# A helical minibinder against an Alteromonadales PBP superfamily domain protein

A phenylalanine near the end of a target helix was the most distinctive residue of this site, with side chains from both helices of the starting binder gathered around it. The target was a PBP superfamily domain protein from Alteromonadales, and the design was an 80-residue minibinder. All structures and outcomes here were computed, and none was tested by experiment.

Target sequence: MLLPSPKKTWKVVCVVSTMALMNMSHAIADVAVVVHPTNDSTFDQGTIKKIFLGKTKSYTNGRSAILISANYSDPATEEFNSKVLGKSSSQVKAYWSKILFTGKGTPPQEMDSNAAVISSIASNPDAIGYLDASAVTSDVKVVATF

Starting binder: SEEERKRLRFRLIHEIIGKTKFLKILIAEYPILKIMHREAEDGEEKEELRRMIKAYRKRMRELVREIREYIRQLRETYQQ

Here is the predicted structure of the unmutated complex.
């Protein structure tokens, strides 16, 4: 009866470790897009992008969207901006400055904490926001994770 | 209804906060533009700064009017 070789066992350990590290990194980086529990609209990444760039003012249910963002310095903000908007946070800030200057819309309201994001979404049926996925509570509905 | 008034309040508050934050930025930047314009020696640069100053003034006046109107509307939601 042959014992498993050390080389084969080591390769399996390395592969498992690599997969675990990649999964942990992905989970740590995840951003959740959240709405009020009563918001029955449909969402995909393209729709979320249009909403958070002010290119679409309303959800599919016809109600006007009120935009909430995580803190500018929050890693979740950088992650959302890069993955969903395809922009750096400084590019997003410049984009909205231009929109505000021309009077064409109102930017997401920046919150100081995850709790403030949750509270704002939970208090307002028309609000949509994002935050670190690990900070989500049952007070809000997750419609997408990135 | 009271629910519709609450939704309108949230919307008006959101608009007021966003516009007020932006107005504060313009107010802080405006005197810097005035100094830059006064000290500019290049005619093209000086003219560009003059156009920026004019646009800032126009936008600041608009923001004040918009904020005042939204505040008036917000007060009305509490009186009804």
């Amino acid at each position: 009866m042959l014992l498993p070789s050390p080389k084969k066992t080591w390769k399996v350990v390395c592969v498992v470790s690599t997969m675990a590290l990649m999964n942990m990194s992905h989970a740590i980086a995840d951003v959740a897009v959240v709405v009020h529990p009563t918001n029955d609209s449909t969402f995909d990444q393209g729709t979320i992008k249009k909403i958070f760039l002010g290119k679409t003012k309303s959800y599919t249910n016809g109600r006007s969207a009120i935009l909430i963002s995580a803190n500018y310095s929050d890693p979740a903000t950088e992650e959302f901006n890069s993955k969903v908007l395809g922009k750096s946070s400084s590019q997003v800030k410049a984009y909205w400055s231009k929109i505000l200057f021309t009077g064409k819309g109102t930017p997401p309201q920046e919150m100081d904490s995850n709790a403030a994001v949750i509270s704002s979404i939970a208090s307002n049926p028309d609000a949509i926001g994002y935050l670190d996925a690990s900070a989500v509570t049952s007070d809000v509905k997750v419609v997408a994770t990135f | 209804s009271e629910e519709e008034r609450k939704r309108l309040r949230f919307r008006l508050i959101h608009e007021i906060i966003g516009k007020t934050k932006f107005l504060k930025i313009l107010i802080a930047e405006y005197p810097i533009l005035k100094i830059m314009h006064r000290e500019a020696e290049d005619g093209e640069e000086k003219e560009e700064l003059r156009r920026m100053i004019k646009a800032y003034r126009k936008r600041m006046r608009e923001l004040v009017r918009e904020i005042r109107e939204y505040i008036r509307q917000l007060r009305e939601t509490y009186q009804q």

Binder F22, L26, A55, Y56 and R59 surrounded that phenylalanine, target F101. Along the binder's first helix, R11, H14, E15 and I17 covered a patch formed by target I66, L67, T106 and Q109. Nearer the binder's N-terminus, F10 met target S123 and N124, while R7 formed a salt bridge with target D126.

Each round made one or more replacements in the baseline, the best binder up to that point.

## Round 1: F22Y

For binding to the target, F22Y was predicted to be detrimental. Binder F22, on the first helix, had rested against target L100 and F101, and with tyrosine the complex could not be modelled reliably. The added hydroxyl may have been costly to bury against these nonpolar side chains.

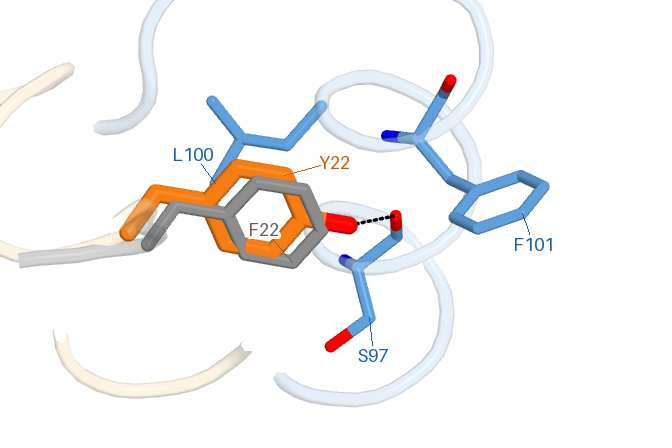
F22Y beside target S97, L100 and F101, with the old side chain in gray, the new one in orange and target residues in blue. Only one of the repeated predictions is pictured each time, with dashes for its possible hydrogen bonds; the text follows the consensus of the predictions, so the two can differ.

## Round 2: H14F+E15L

H14F+E15L was predicted to strongly disfavor complex formation. Binder H14 had touched target I66 and T106 and hydrogen-bonded to the backbone of target L67, while binder E15 hydrogen-bonded to target T106. The variant had no dependable placement. Neither new side chain could form hydrogen bonds, a plausible cause, although their separate effects were unknown.

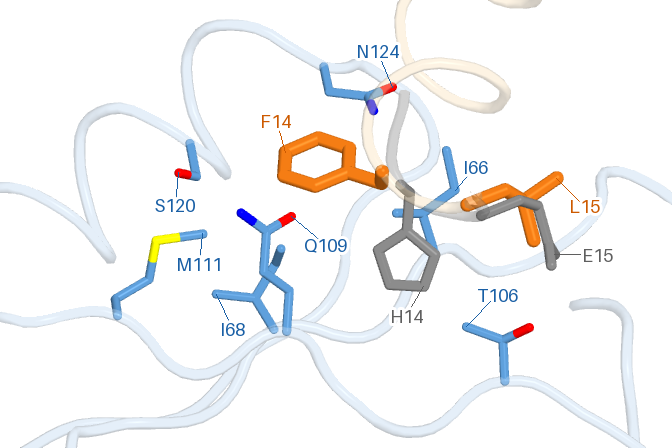
H14F+E15L laid onto the earlier design's pose, with target residues including I66, T106 and Q109.

## Round 3: L12A

L12A left the design a stronger predicted binder. Neither leucine nor alanine at this first-helix position kept up any contact with the target, so contacts did not explain the gain. L12A entered the baseline.

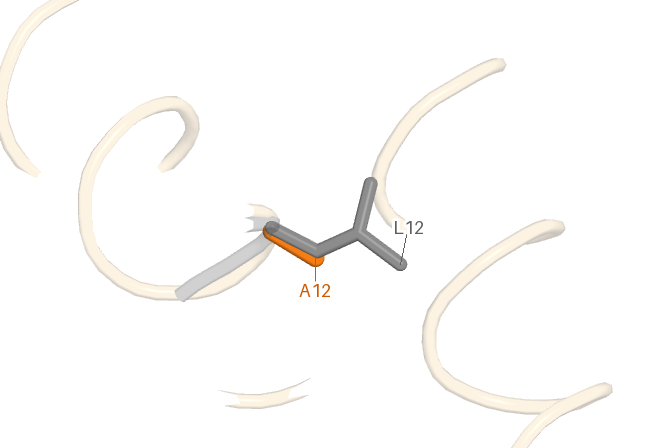
L12A, with no target residue close enough to be drawn.

## Round 4: H14A+A55K+Y56F

Against the target, the H14A+A55K+Y56F variant was predicted to perform far worse than the baseline. No trustworthy complex emerged. Alanine removed the binder H14 ring from beside target I66 and T106, while on the second helix A55K put a long, charged side chain next to target F101 and Y56F removed a hydroxyl there. Any of these could have contributed.

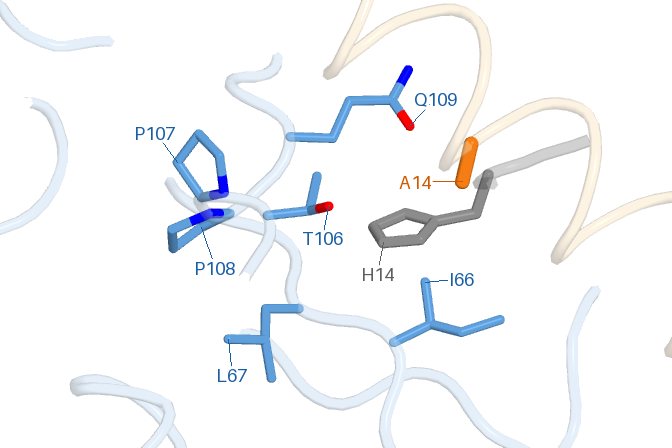
H14A with target I66, L67 and T106 through Q109.

## Round 5: R11V

The computed outcome of R11V for engagement of the target was a loss. In the baseline, binder R11 lay against target I66 and hydrogen-bonded to the backbone of target A65. Valine kept only the I66 contact, and binder F10 shifted from target S123 toward I66. Nonpolar contact alone apparently did not replace arginine's reach to the backbone.

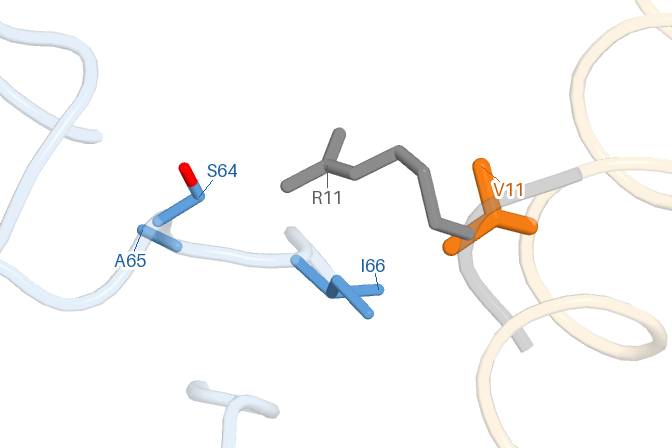
R11V beside target S64, A65 and I66.

## Round 6: R51E

R51E made essentially no difference to predicted complex formation. This second-helix position had no lasting contact with the target before or after, consistent with its tolerance of a charge reversal. The baseline kept R51.

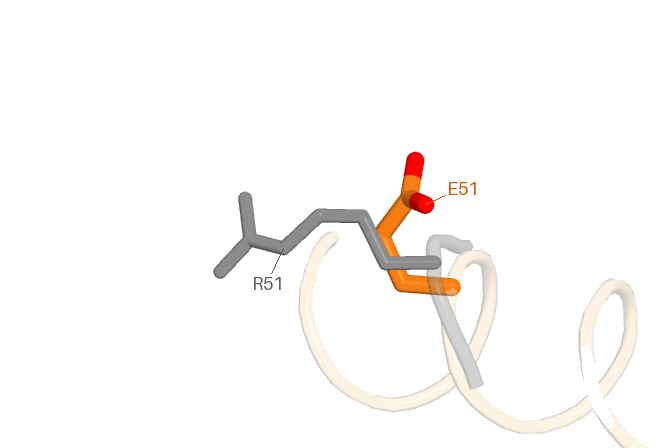
R51E, with no target residue near enough to show.

## Round 7: I35E

For predicted binding, I35E was severely detrimental. Binder I35, late in the first helix, had made no steady contact with the target, yet the variant could not be placed with confidence. Contacts did not account for this, though a charge in place of a hydrophobic side chain may have disturbed the binder's own fold.

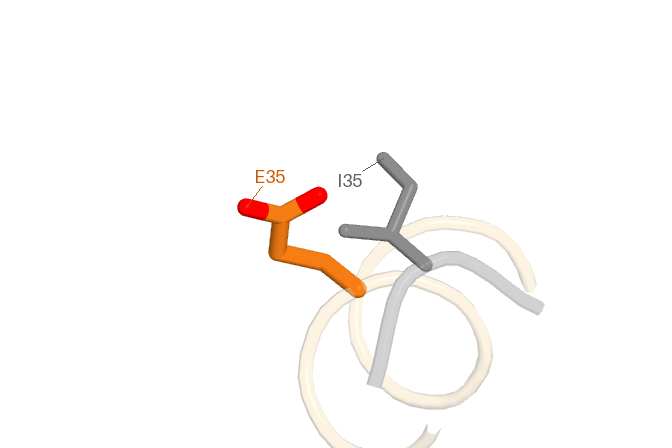
I35E, with no target residue within drawing range.

## Round 8: E3R+R11E

E3R+R11E was expected to disfavor complex formation. Binder E3 had only grazed target P125, whereas R3 formed a salt bridge with target D126 and pressed against the like-charged target R63. Binder E11 lost arginine's hold on target A65 and I66. Binder R7 also drew away from target R63 and P125, and binder F10 from target S123. The new salt bridge seemingly could not offset these changes.

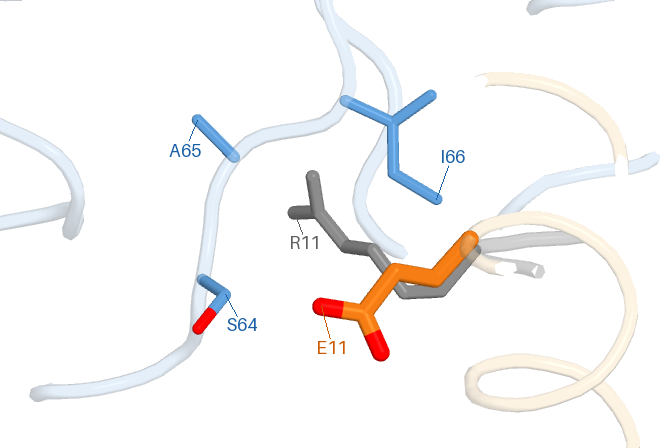
R11E beside target S64, A65 and I66.

## Round 9: R11S

R11S left the design a weaker binder in the prediction. Serine scarcely reached target I66 and made no hydrogen bond to target A65. Together with the valine and glutamate variants, this suggested that this baseline benefited from a long hydrogen-bond donor at binder position 11.

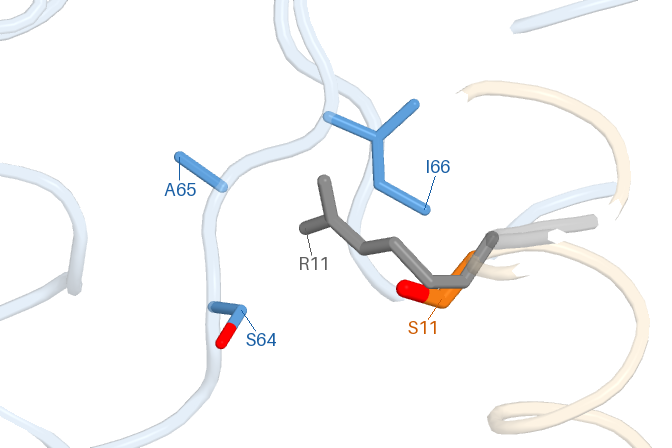
R11S beside target S64, A65 and I66.

## Round 10: R59E

The modelled R59E variant performed far worse than the baseline. From the second helix, binder R59 had lain against target F101 and hydrogen-bonded to the backbone of target L100 and F101. Glutamate gave no reliable binding geometry. Backbone carbonyls at the end of a helix generally suit a positive donor, so an acid was probably a poor match.

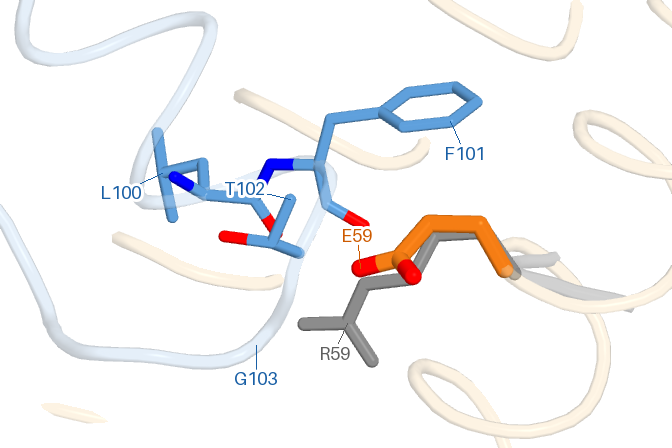
R59E laid onto the earlier design's pose, with target L100, F101, T102 and G103.

## Round 11: F10M+R11M+L26Y

The predicted outcome of F10M+R11M+L26Y for engagement of the target was a large loss. Binder F10 had contacted target S123 and N124, binder R11 target A65 and I66, and binder L26 target F101. With both ends of the interface altered and no credible complex to inspect, the loss could not be assigned to any one replacement.

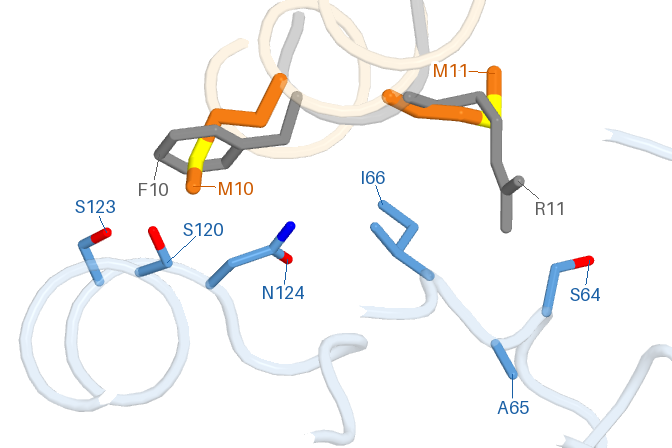
F10M+R11M laid onto the earlier design's pose, with target residues including A65, I66, S123 and N124.

## Round 12: G18A+E41K+T77S

The consequence of G18A+E41K+T77S for complex formation was a large predicted gain. Binder G18 had only brushed target L100 and T106, whereas A18 settled against target P107. Binder positions 41, in the loop, and 77, in the second helix, had no persistent target contact either way.

The added methyl may have filled a small gap, and alanine also favors a helix more than glycine does, but no variant isolated it. All three replacements entered the baseline.

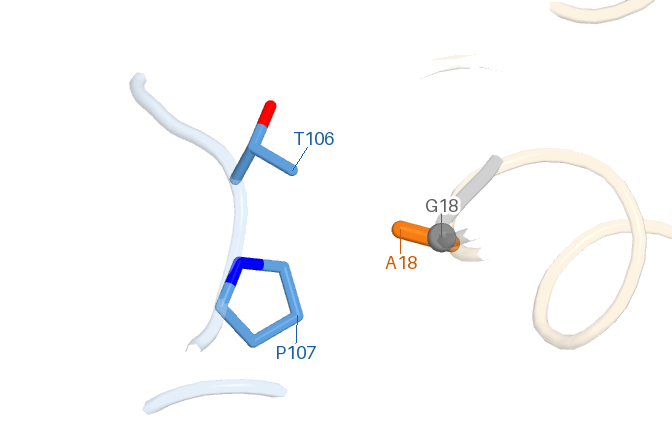
G18A beside target T106 and P107.

## Round 13: F22Y

On the new baseline, F22Y was again detrimental to predicted binding. Binder F22 had nestled against target S97, L100 and F101. Tyrosine stayed against L100 and F101 and hydrogen-bonded to the backbone of S97 and F101. Elsewhere, binder I17 gained contact with target Q109, but binder H14 lost the hydrogen bond it now had with the backbone of target P107. The hydroxyl's new bonds perhaps did not repay the cost of accommodating it.

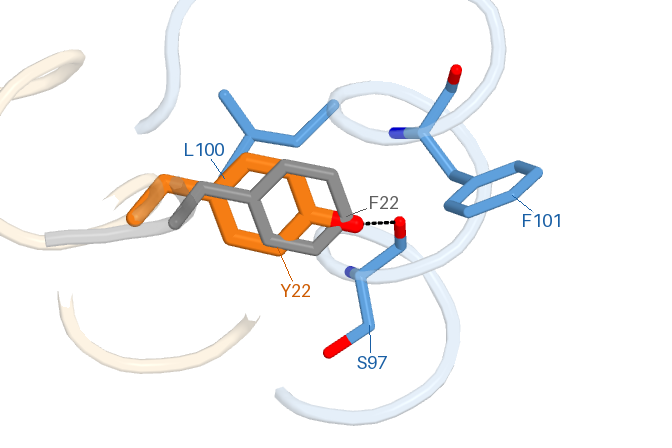
F22Y beside target S97, L100 and F101.

## Round 14: E15D+L33Q+L49R

E15D+L33Q+L49R was computed to disfavor complex formation. Binder D15 kept glutamate's contact and hydrogen bond with target T106, although binder H14 lost a contact with target Q109. Binder positions 33 and 49, on the first and second helices, engaged the target steadily in neither design. Either the shorter acid or the effect of losing two leucines on the fold could have been responsible.

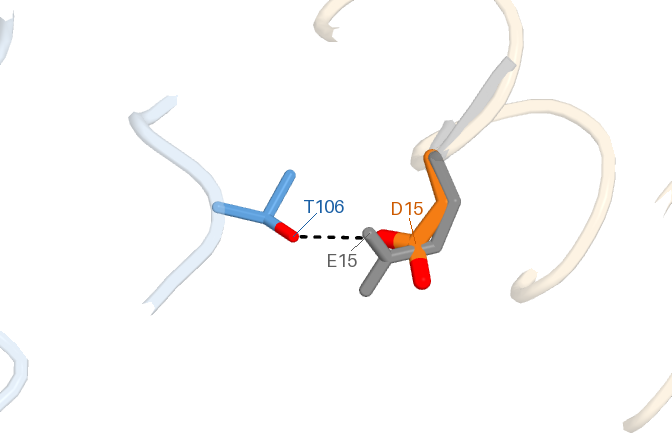
E15D beside target T106.

## Round 15: A18L+R59V

A18L+R59V left the design a much weaker predicted binder. Its position on the target became uncertain. Leucine may have been too large where binder A18 met target P107, and valine could not reproduce the hydrogen bonds from binder R59 to the backbone of target L100 and F101. Because the two came together, a size limit at position 18 was not established.

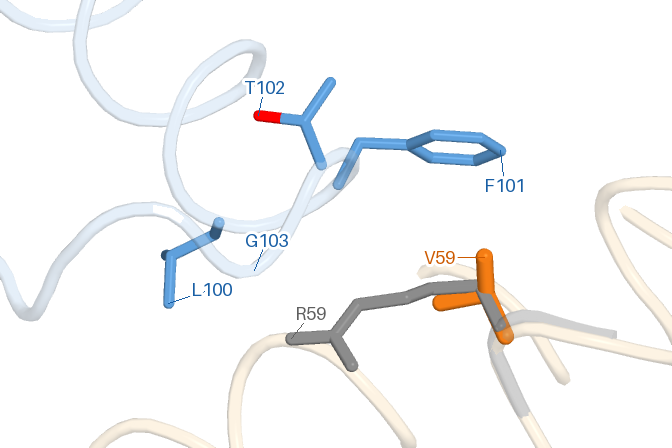
R59V laid onto the earlier design's pose, with target L100, F101, T102 and G103.

## Round 16: K19T+I32V+M36V

Against the target, the K19T+I32V+M36V variant was predicted to fare far worse than the baseline. Binder K19's glancing contact with target T106 disappeared, and binder positions 32 and 36 had no stable target contact before or after. Binder H14 lost its hydrogen bond to target P107, while binder R7 gained packing against target D126.

These modest shifts did not readily explain so large a loss. All three new residues were beta-branched and smaller, which may have weakened the first helix or its packing.

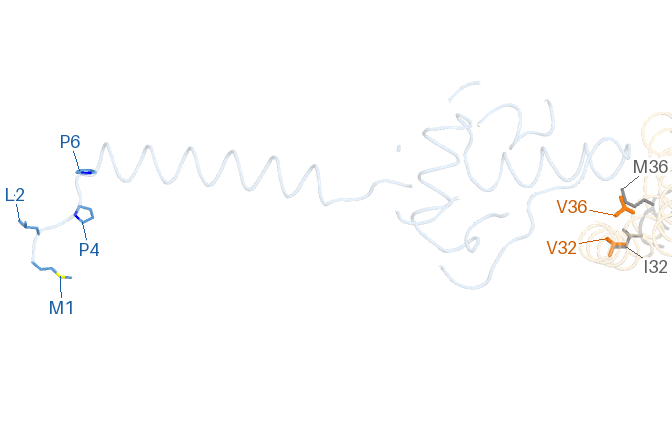
I32V+M36V with target M1, L2, P4 and P6.

## Round 17: I13T+E45K

The predicted outcome of I13T+E45K for engagement of the target was an improvement. Neither binder position 13, on the first helix, nor 45, on the second, held a target contact in either design, so the interface offered no explanation. Both replacements entered the baseline.

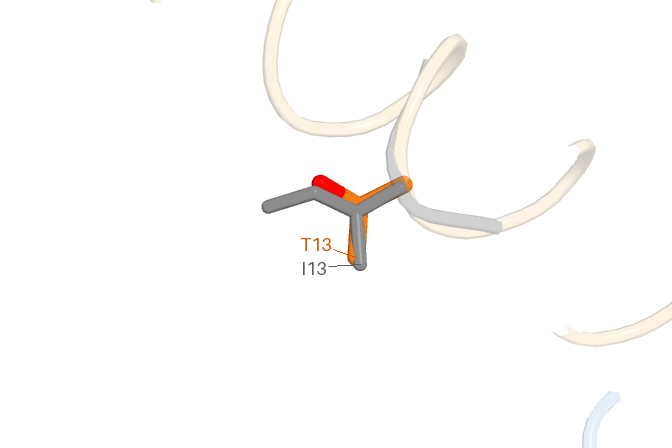
I13T, with no target residue close enough to be drawn.

## Round 18: R59Y

The consequence of R59Y for complex formation was a large computed loss. No convincing bound arrangement remained. An aromatic ring might have packed against target F101, but tyrosine lacked the charge and multiple donors that binder R59 had presented to the backbone of target L100 and F101. Glutamate and valine also lacked that positive donor group, suggesting a common cause.

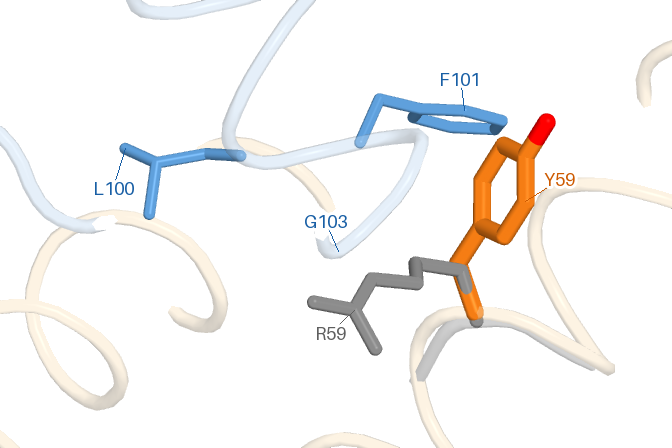
R59Y laid onto the earlier design's pose, with target L100, F101 and G103.

## Round 19: R7K+L26H

For binding to the target, R7K+L26H was predicted to be highly detrimental. Binder R7 had formed a salt bridge with target D126 while lying against the like-charged target R63, and binder L26 had flanked target F101. The variant could not be positioned reliably. Lysine kept the charge but not arginine's flat, branched tip, and histidine brought polarity to a nonpolar contact, so either might have done the harm.

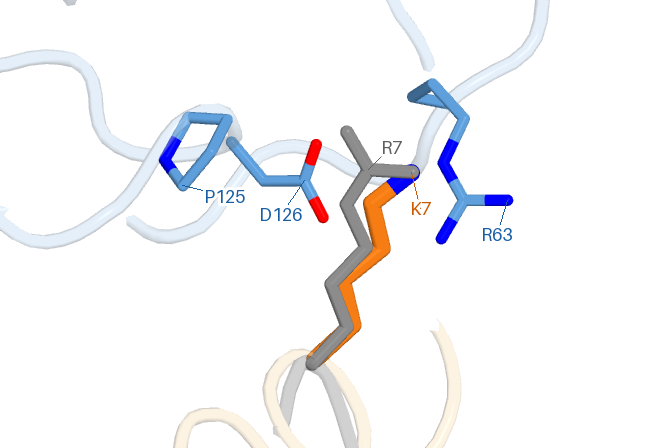
R7K laid onto the earlier design's pose, with target R63, P125 and D126.

## The design with L12A+I13T+G18A+E41K+E45K+T77S

The best design overall was the baseline set in round 17. It was predicted to bind far better than the starting binder, and its interface was modelled with confidence.

Final binder: SEEERKRLRFRATHEIIAKTKFLKILIAEYPILKIMHREAKDGEKKEELRRMIKAYRKRMRELVREIREYIRQLRESYQQ

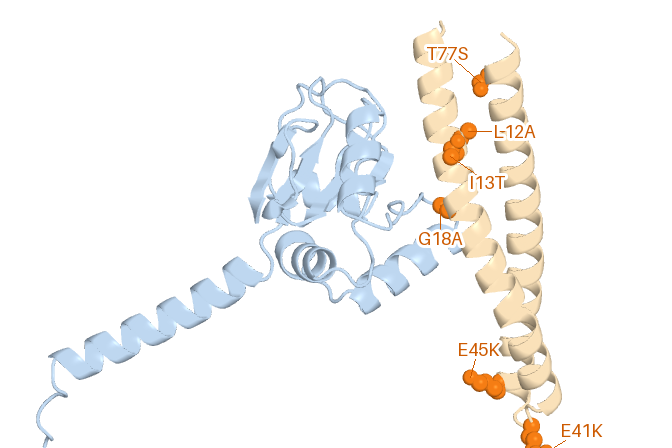
The whole final complex, with the target in pale blue, the binder in pale orange and the side chains that differ from the start as orange spheres.

## What this target wanted from a binder

Around target L100 and F101, the predictions favored nonpolar packing combined with hydrogen bonds to the backbone. The clearest evidence was for arginine at binder position 59, where glutamate and tyrosine each caused large losses, and for phenylalanine over tyrosine at position 22. Binder L26, A55 and Y56 completed this cluster, though they were only altered in combinations.

At target I66, T106 and P107, the favored design used binder H14 and E15 for hydrogen bonds and A18 as a small nonpolar contact. Further along, it kept binder F10 against target S123 and N124, and binder R7 paired with target D126. These preferences also rested on combined replacements. Arginine at binder position 11 outperformed valine and serine, although it was not among the final design's steady contacts.

The predictions argued against removing these hydrogen-bonding groups or adding polarity to the nonpolar contacts around target F101. They also called for care away from the interface: I35E was very costly, whereas L12A helped and R51E was neutral. Every predicted gain left the binder's established contact residues in place.